# Changing a minibinder against a bacterial GIY-YIG domain-containing protein

A tryptophan on one of the target's helices is the landmark of this site, with a second tryptophan in a nearby loop and charged side chains around them. The target is a bacterial GIY-YIG domain-containing protein, and the binder is a helical miniprotein of 75 residues.

Target sequence: MKQRKFYVYIITNKNNTTFYIGVSDNLMRRMFEHRNELIDGFSKKYQLHKLVYFEEFNYIYNAIRREKQLKNWHRDWKINLIKKDNPNFKDLSEEWFEEMPKQVRHDKKRDSEISSG

Starting binder: DLSAEEKERMFRALVRFLVRALKRGGEDEDVTPPDLGHALRKAGTAESQRLMIFFLDMGPDELERLAAEVRRRLA

Here is the predicted structure of the unmutated complex.
Amino acid sequence: MKQRKFYVYIITNKNNTTFYIGVSDNLMRRMFEHRNELIDGFSKKYQLHKLVYFEEFNYIYNAIRREKQLKNWHRDWKINLIKKDNPNFKDLSEEWFEEMPKQVRHDKKRDSEISSG
Amino acid sequence: DLSAEEKERMFRALVRFLVRALKRGGEDEDVTPPDLGHALRKAGTAESQRLMIFFLDMGPDELERLAAEVRRRLA
Repeated sequence: MKQRKFYVYIITNKNNTTFYIGVSDNLMRRMFEHRNELIDGFSKKYQLHKLVYFEEFNYIYNAIRREKQLKNWHRDWKINLIKKDNPNFKDLSEEWFEEMPKQVRHDKKRDSEISSG
Repeated sequence: DLSAEEKERMFRALVRFLVRALKRGGEDEDVTPPDLGHALRKAGTAESQRLMIFFLDMGPDELERLAAEVRRRLA
């Protein structure tokens, strides 16, 4: 049987101040949509583009239960969860979209010179 | 679907599993609900998978009770 995976994930803004929890069966596509602000609502409003955490499940029901659980968690619990495997809050999806030519991306330093968010 | 007796039995099994897992992993630091879920995922055994199902239905108050009991047993 073909293994189908489901993901519970956490995204945040540049300054790691606002978090959103979601579930998807195609995390790469979902992150493309978030990074390009193609989904109306909370994540677009607060520019939540950075993937800082995800968990993989074999069954959608468990992923949904985990999503609901995490949405009810205190902020400090979510932060500690992320820090266990990603203490520097790196964007875990960054390399997923490095297929564009570097000249098109130009230079992260200049483009991202938005001071803080 | 779980009776009160079954829930208590599952809770106690979960406590014993987590105490054992966290003792092997280190100190008796301040244990929080994220630490409990991490230990369950890291174990990757059939037992931990069954306990994870029960764990996933626990709300914040139940998770704080679980963490408190695990901390007490580690102390």

Every structure and binding outcome here is computed, not measured. Each variant is made from the parent sequence, meaning the best design so far, and compared with it.

## Leu63→Trp

Leu63, in binder helix 4, rests against the target's Trp73 and Trp77. Is a tryptophan variant better, worse or the same?

Result: Predicted to be worse, so Leu63 stays. No reliable bound arrangement emerges, perhaps because a third bulky ring crowds the target's pair.

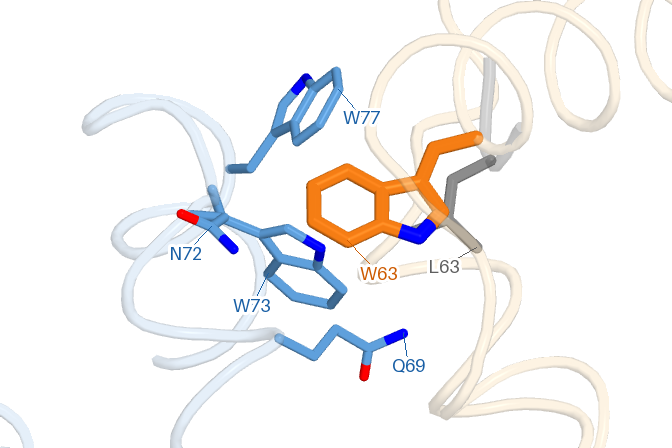
Leu63→Trp, with the old side chain gray, the new one orange, and target Gln69, Asn72, Trp73 and Trp77 blue. Throughout, dashed lines are the polar contacts of just the one model drawn; a bond that most other predictions lack is treated as absent in the text.

## Asp35→Ser

Asp35, in binder helix 2, forms a salt bridge with the target's Lys84. What is serine likely to do to binding?

Result: Likely diminish it, so Asp35 stays. The binder's placement becomes uncertain, plausibly because neutral serine cannot replace the charge pairing.

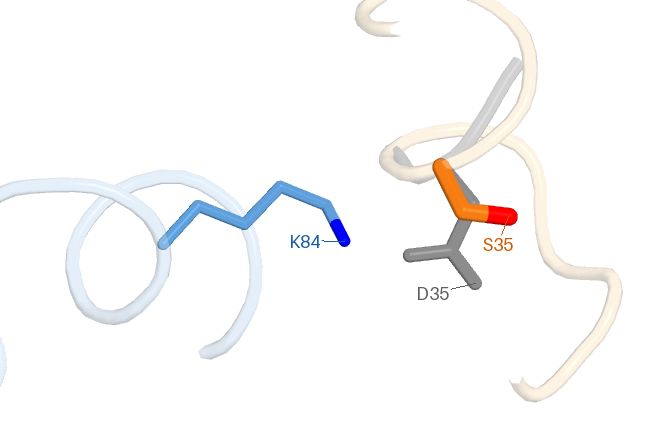
Asp35→Ser beside target Lys84.

## Arg73→Glu

Arg73, in binder helix 4, has no consistent contact with the target. Would glutamate hurt binding?

Result: No, likely no real effect, and the parent sequence stands. Glutamate makes no lasting contact either. The binder's Glu64 loses its hydrogen bond to target His74, apparently at little cost.

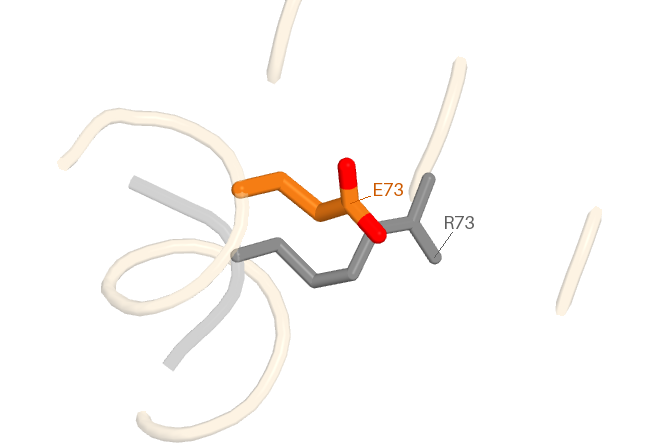
Arg73→Glu, with no target residue near enough to draw.

## His38→Tyr

His38, in binder helix 2, lies against the target's Lys84. What is the likely effect of tyrosine?

Result: A predicted gain in binding, and Tyr38 is carried forward. It keeps the Lys84 contact while touching and hydrogen bonding to target Asp85. The longer reach of its hydroxyl probably helps.

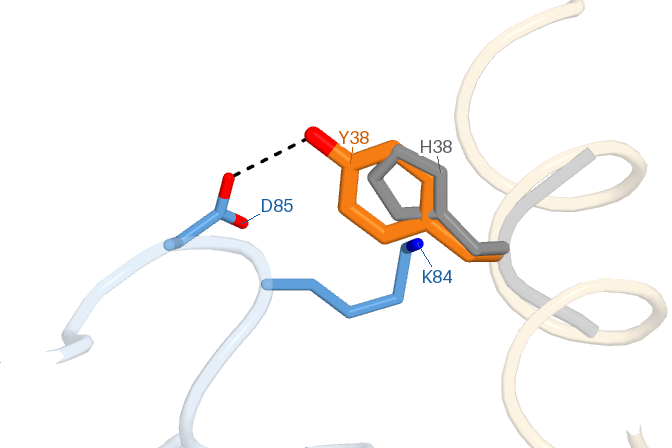
His38→Tyr beside target Lys84 and Asp85.

## Asp57→Glu

Asp57, in binder helix 3, makes a salt bridge with the target's Arg65. Is glutamate a gain or a loss?

Result: A large predicted loss, so Asp57 stays. No dependable complex is found. Since the charge is unchanged, the extra methylene group may be too long for this spot.

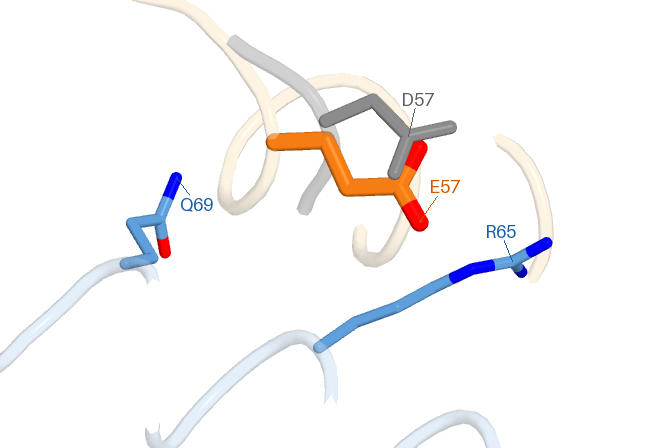
Asp57→Glu, overlaid on the parent structure, with target Arg65 and Gln69.

## Pro60→Tyr

Pro60, in binder helix 4, sits against the target's Asn72 and Trp77. Is tyrosine better, worse or the same?

Result: Far worse in the prediction, so Pro60 stays. The binder has no clear position on the target, suggesting that a long aromatic side chain fits poorly here.

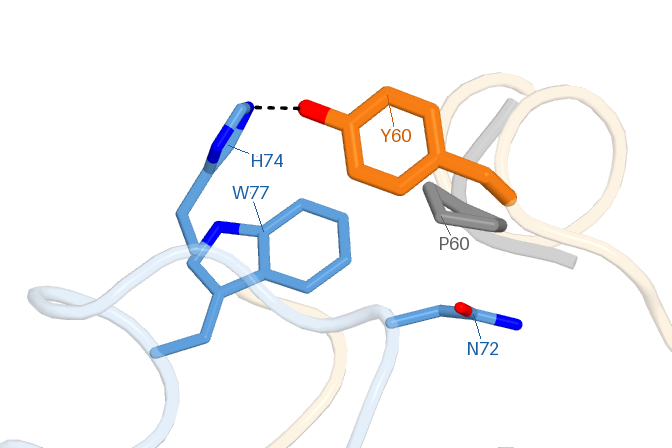
Pro60→Tyr with target Asn72, His74 and Trp77.

## Leu56→His

Leu56, in binder helix 3, contacts the target's Asn62, Arg65 and Arg66. What is histidine likely to do to binding?

Result: Likely enhance it greatly, and His56 joins the parent sequence. It keeps both arginine contacts and meets target Phe57 instead of Asn62. A flat ring may suit these aromatic and guanidinium neighbours.

Elsewhere, binder Tyr38 stops packing against target Asp85, and binder Arg41 loses its packing and salt bridge with target Glu55. The contacts alone do not explain so large a gain.

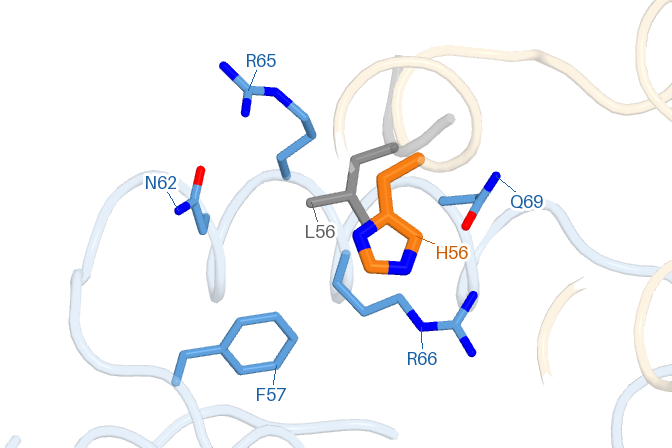
Leu56→His among target Phe57, Asn62, Arg65, Arg66 and Gln69.

## Thr32→Glu, Tyr38→His, Ile53→Val and Met58→Leu

The binder's loop residue Thr32 grazes target Asn80, and Ile53 in helix 3 grazes target Arg65. Binder Tyr38 contacts target Lys84 and Asp85, while Met58, in a binder loop, makes a backbone hydrogen bond to target Gln69. Would these changes together hurt binding?

Result: Yes, they are predicted to hurt badly, and none is kept. The model gives no trustworthy placement. Undoing the helpful tyrosine may contribute, but this variant cannot single out a cause.

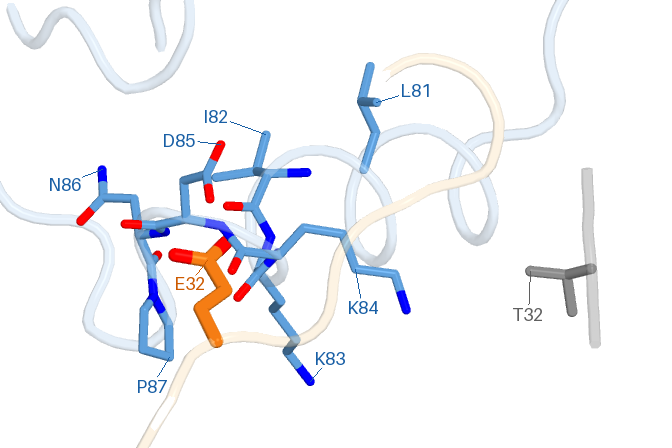
Thr32→Glu, overlaid on the parent structure, with target Leu81 through Pro87.

## Pro60→Ile

The binder's Pro60 still lies against target Asn72 and Trp77. What is the likely effect of isoleucine?

Result: A predicted gain, and Ile60 is carried forward. It holds both contacts and adds target His74. A branched aliphatic side chain seems to fill this space better than proline, without tyrosine's bulk.

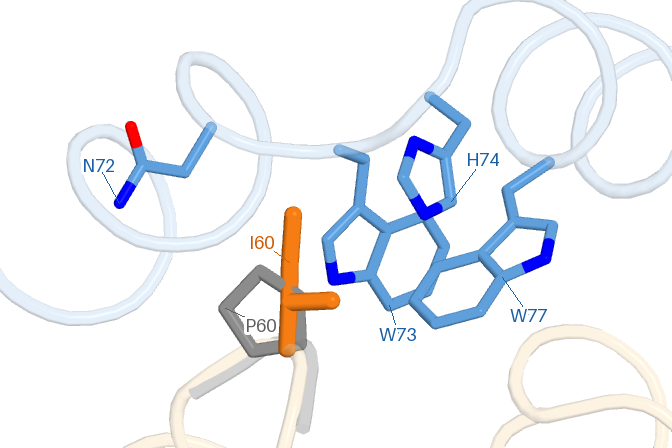
Pro60→Ile with target Asn72, Trp73, His74 and Trp77.

## Met58→Leu

The binder's Met58 links its loop to target Gln69 through a backbone hydrogen bond. Is leucine a gain or a loss?

Result: Seemingly neither; the prediction is a wash, and Met58 stays. Leucine makes the same bond, probably because a backbone interaction depends little on which of these side chains is attached.

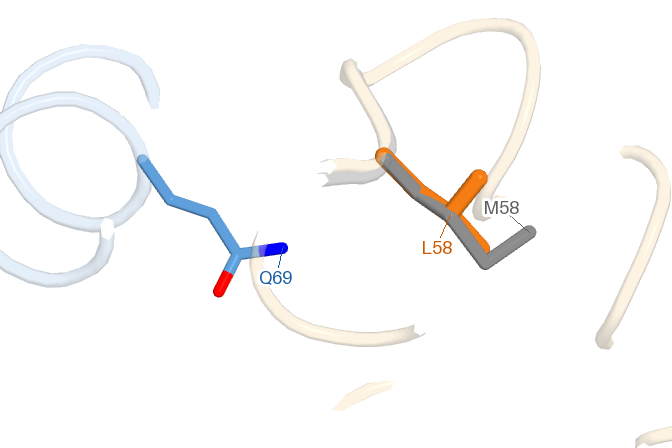
Met58→Leu beside target Gln69.

## Pro34→His, Arg41→Lys, Phe55→Ser and Leu63→Met

In binder helix 2, Pro34 nestles against target Trp73, Trp77, Asn80 and Leu81, and Arg41 now pairs with target Asp85. Phe55 in binder helix 3 makes a backbone hydrogen bond to target Gln69, and binder Leu63 touches both tryptophans. Is this variant better, worse or the same?

Result: Predicted to be far worse, so the parent sequence stands. No convincing complex forms. Disturbed packing around the tryptophans is a plausible cause, though no change is isolated.

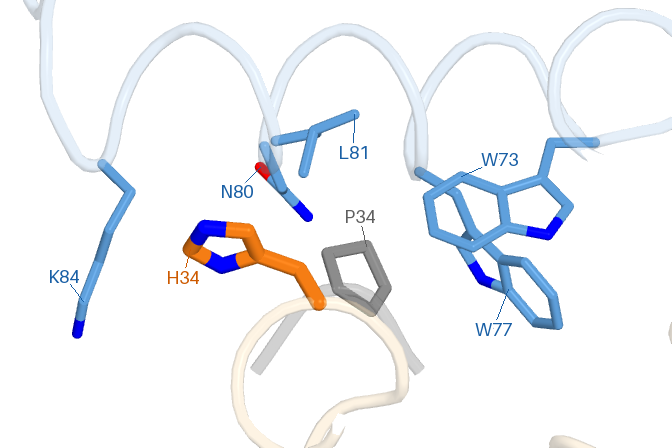
Pro34→His with target Trp73, Trp77, Asn80, Leu81 and Lys84.

## His56→Ile

The binder's His56 leans on target Phe57, Arg65 and Arg66. What is isoleucine likely to do to binding?

Result: Likely diminish it sharply, so His56 stays. The model cannot place the binder reliably. With these particular neighbours in the binder, isoleucine apparently cannot make up for the ring's contacts.

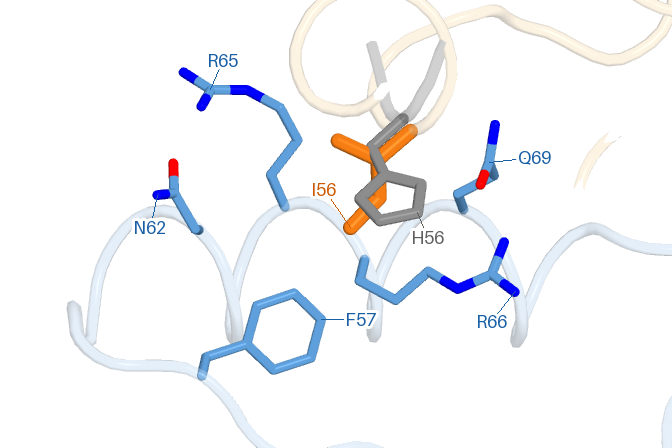
His56→Ile, overlaid on the parent structure, with target Phe57, Asn62, Arg65, Arg66 and Gln69.

## Thr32→Glu

Thr32, in the loop before binder helix 2, only brushes target Asn80. Would glutamate alone hurt binding?

Result: Yes, it is predicted to hurt greatly, and Thr32 stays. The bound arrangement becomes uncertain, which the loss of so light a contact does not explain.

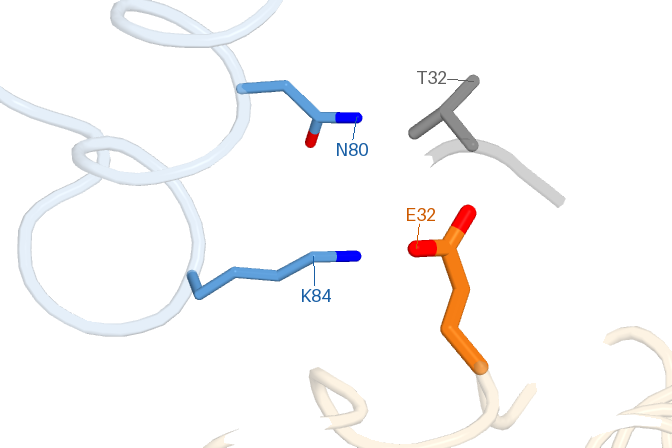
Thr32→Glu, overlaid on the parent structure, with target Asn80 and Lys84.

## Thr32→Lys

The same binder threonine, at the fringe of target Asn80, now becomes positively charged. What is the likely effect?

Result: Likely a large loss in binding, again without a dependable complex, so Thr32 stays. Both charges fare badly, which suggests that threonine's small, branched shape matters, perhaps for positioning the loop.

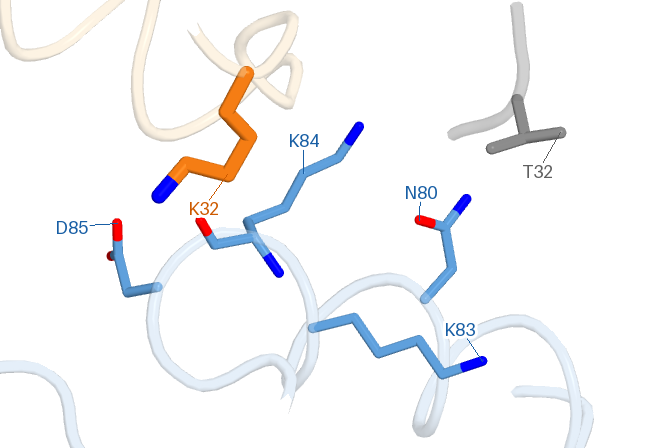
Thr32→Lys, overlaid on the parent structure, with target Asn80, Lys83, Lys84 and Asp85.

## Gly37→Val, Ile53→Val, His56→Ile and Asp57→Ser

Gly37, in binder helix 2, has no stable target contact. In binder helix 3, Ile53 skims target Arg65, His56 meets target Phe57, Arg65 and Arg66, and Asp57 lies against Arg65 in a salt bridge. Is this combination a gain or a loss?

Result: A predicted gain, and all four changes are kept. Val37 lightly touches target Glu55, Arg66, Trp73 and Leu81. Ile56 sits against target Asn62, Arg65 and Arg66, while Val53 grazes Asn62 and Arg65, and Ser57 grazes Arg65 and Gln69. Binder Pro33 gains packing with target Trp73, and binder Arg41 with target Tyr53 and Glu55.

His56→Ile alone is strongly unfavorable, so its effect evidently depends on its company. Added bulk at position 37 and smaller side chains at 53 and 57 may let the helices settle differently, but no single change can take the credit.

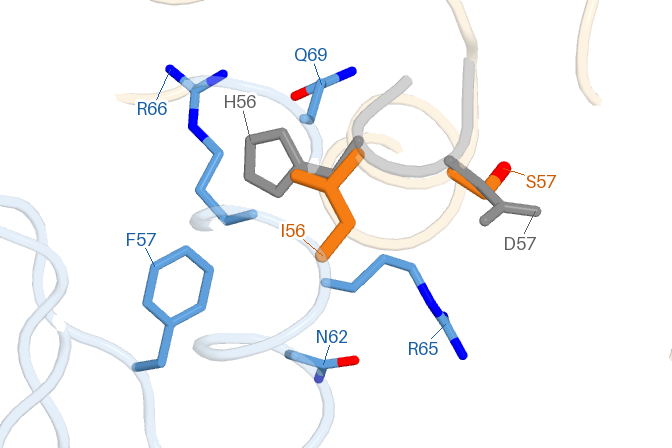
His56→Ile and Asp57→Ser with target Phe57, Asn62, Arg65, Arg66 and Gln69.

## Pro34→Asp, Met52→Ile, Ile56→Val and Ile60→Ala

Binder Pro34 contacts both target tryptophans, Asn80 and Leu81, and Met52 in binder helix 3 brushes target Glu55 and Arg66. Binder Ile56 meets target Asn62, Arg65 and Arg66, while Ile60 meets target Asn72, His74 and Trp77. Is this variant better, worse or the same?

Result: Far worse by prediction, and none of the changes is kept. The binder finds no settled position. A charge beside the tryptophans and two shortened packing side chains could each contribute.

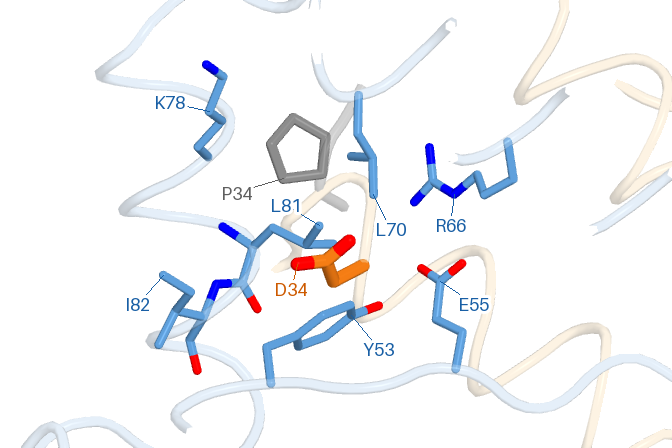
Pro34→Asp, overlaid on the parent structure, with target residues including Tyr53, Glu55, Arg66 and Leu81.

## What the target wants

The best design carries Gly37→Val, His38→Tyr, Ile53→Val, Leu56→Ile, Asp57→Ser and Pro60→Ile. It is predicted to bind far better than the start, with a confidently modelled interface.

Final binder: DLSAEEKERMFRALVRFLVRALKRGGEDEDVTPPDLVYALRKAGTAESQRLMVFFISMGIDELERLAAEVRRRLA

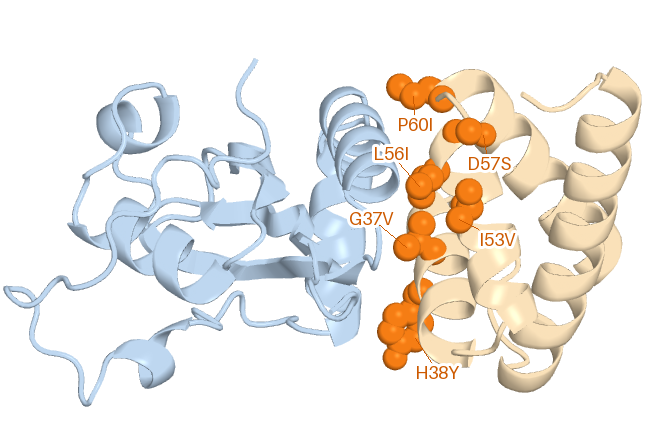
The final complex, with the target pale blue, the binder pale orange and side chains that differ from the start as orange spheres.

The predictions favor compact, nonpolar cover for the target's Trp73 and Trp77, supplied by binder Pro33, Pro34, Ile60 and Leu63. At target Lys84, they favor a negative charge from binder Asp35 and an aromatic ring from Tyr38. Binder Arg41 adds a hydrogen bond to target Tyr53 and a salt bridge to Asp85, while binder Phe55 and Met58 hold target Gln69 through backbone hydrogen bonds.

Against target Arg65 and Arg66, the predictions favor histidine at binder position 56, or isoleucine when accompanied by Val37, Val53 and Ser57. They argue against large aromatic rings at binder positions 60 and 63, long charged side chains at 32, serine at 35 and glutamate at 57.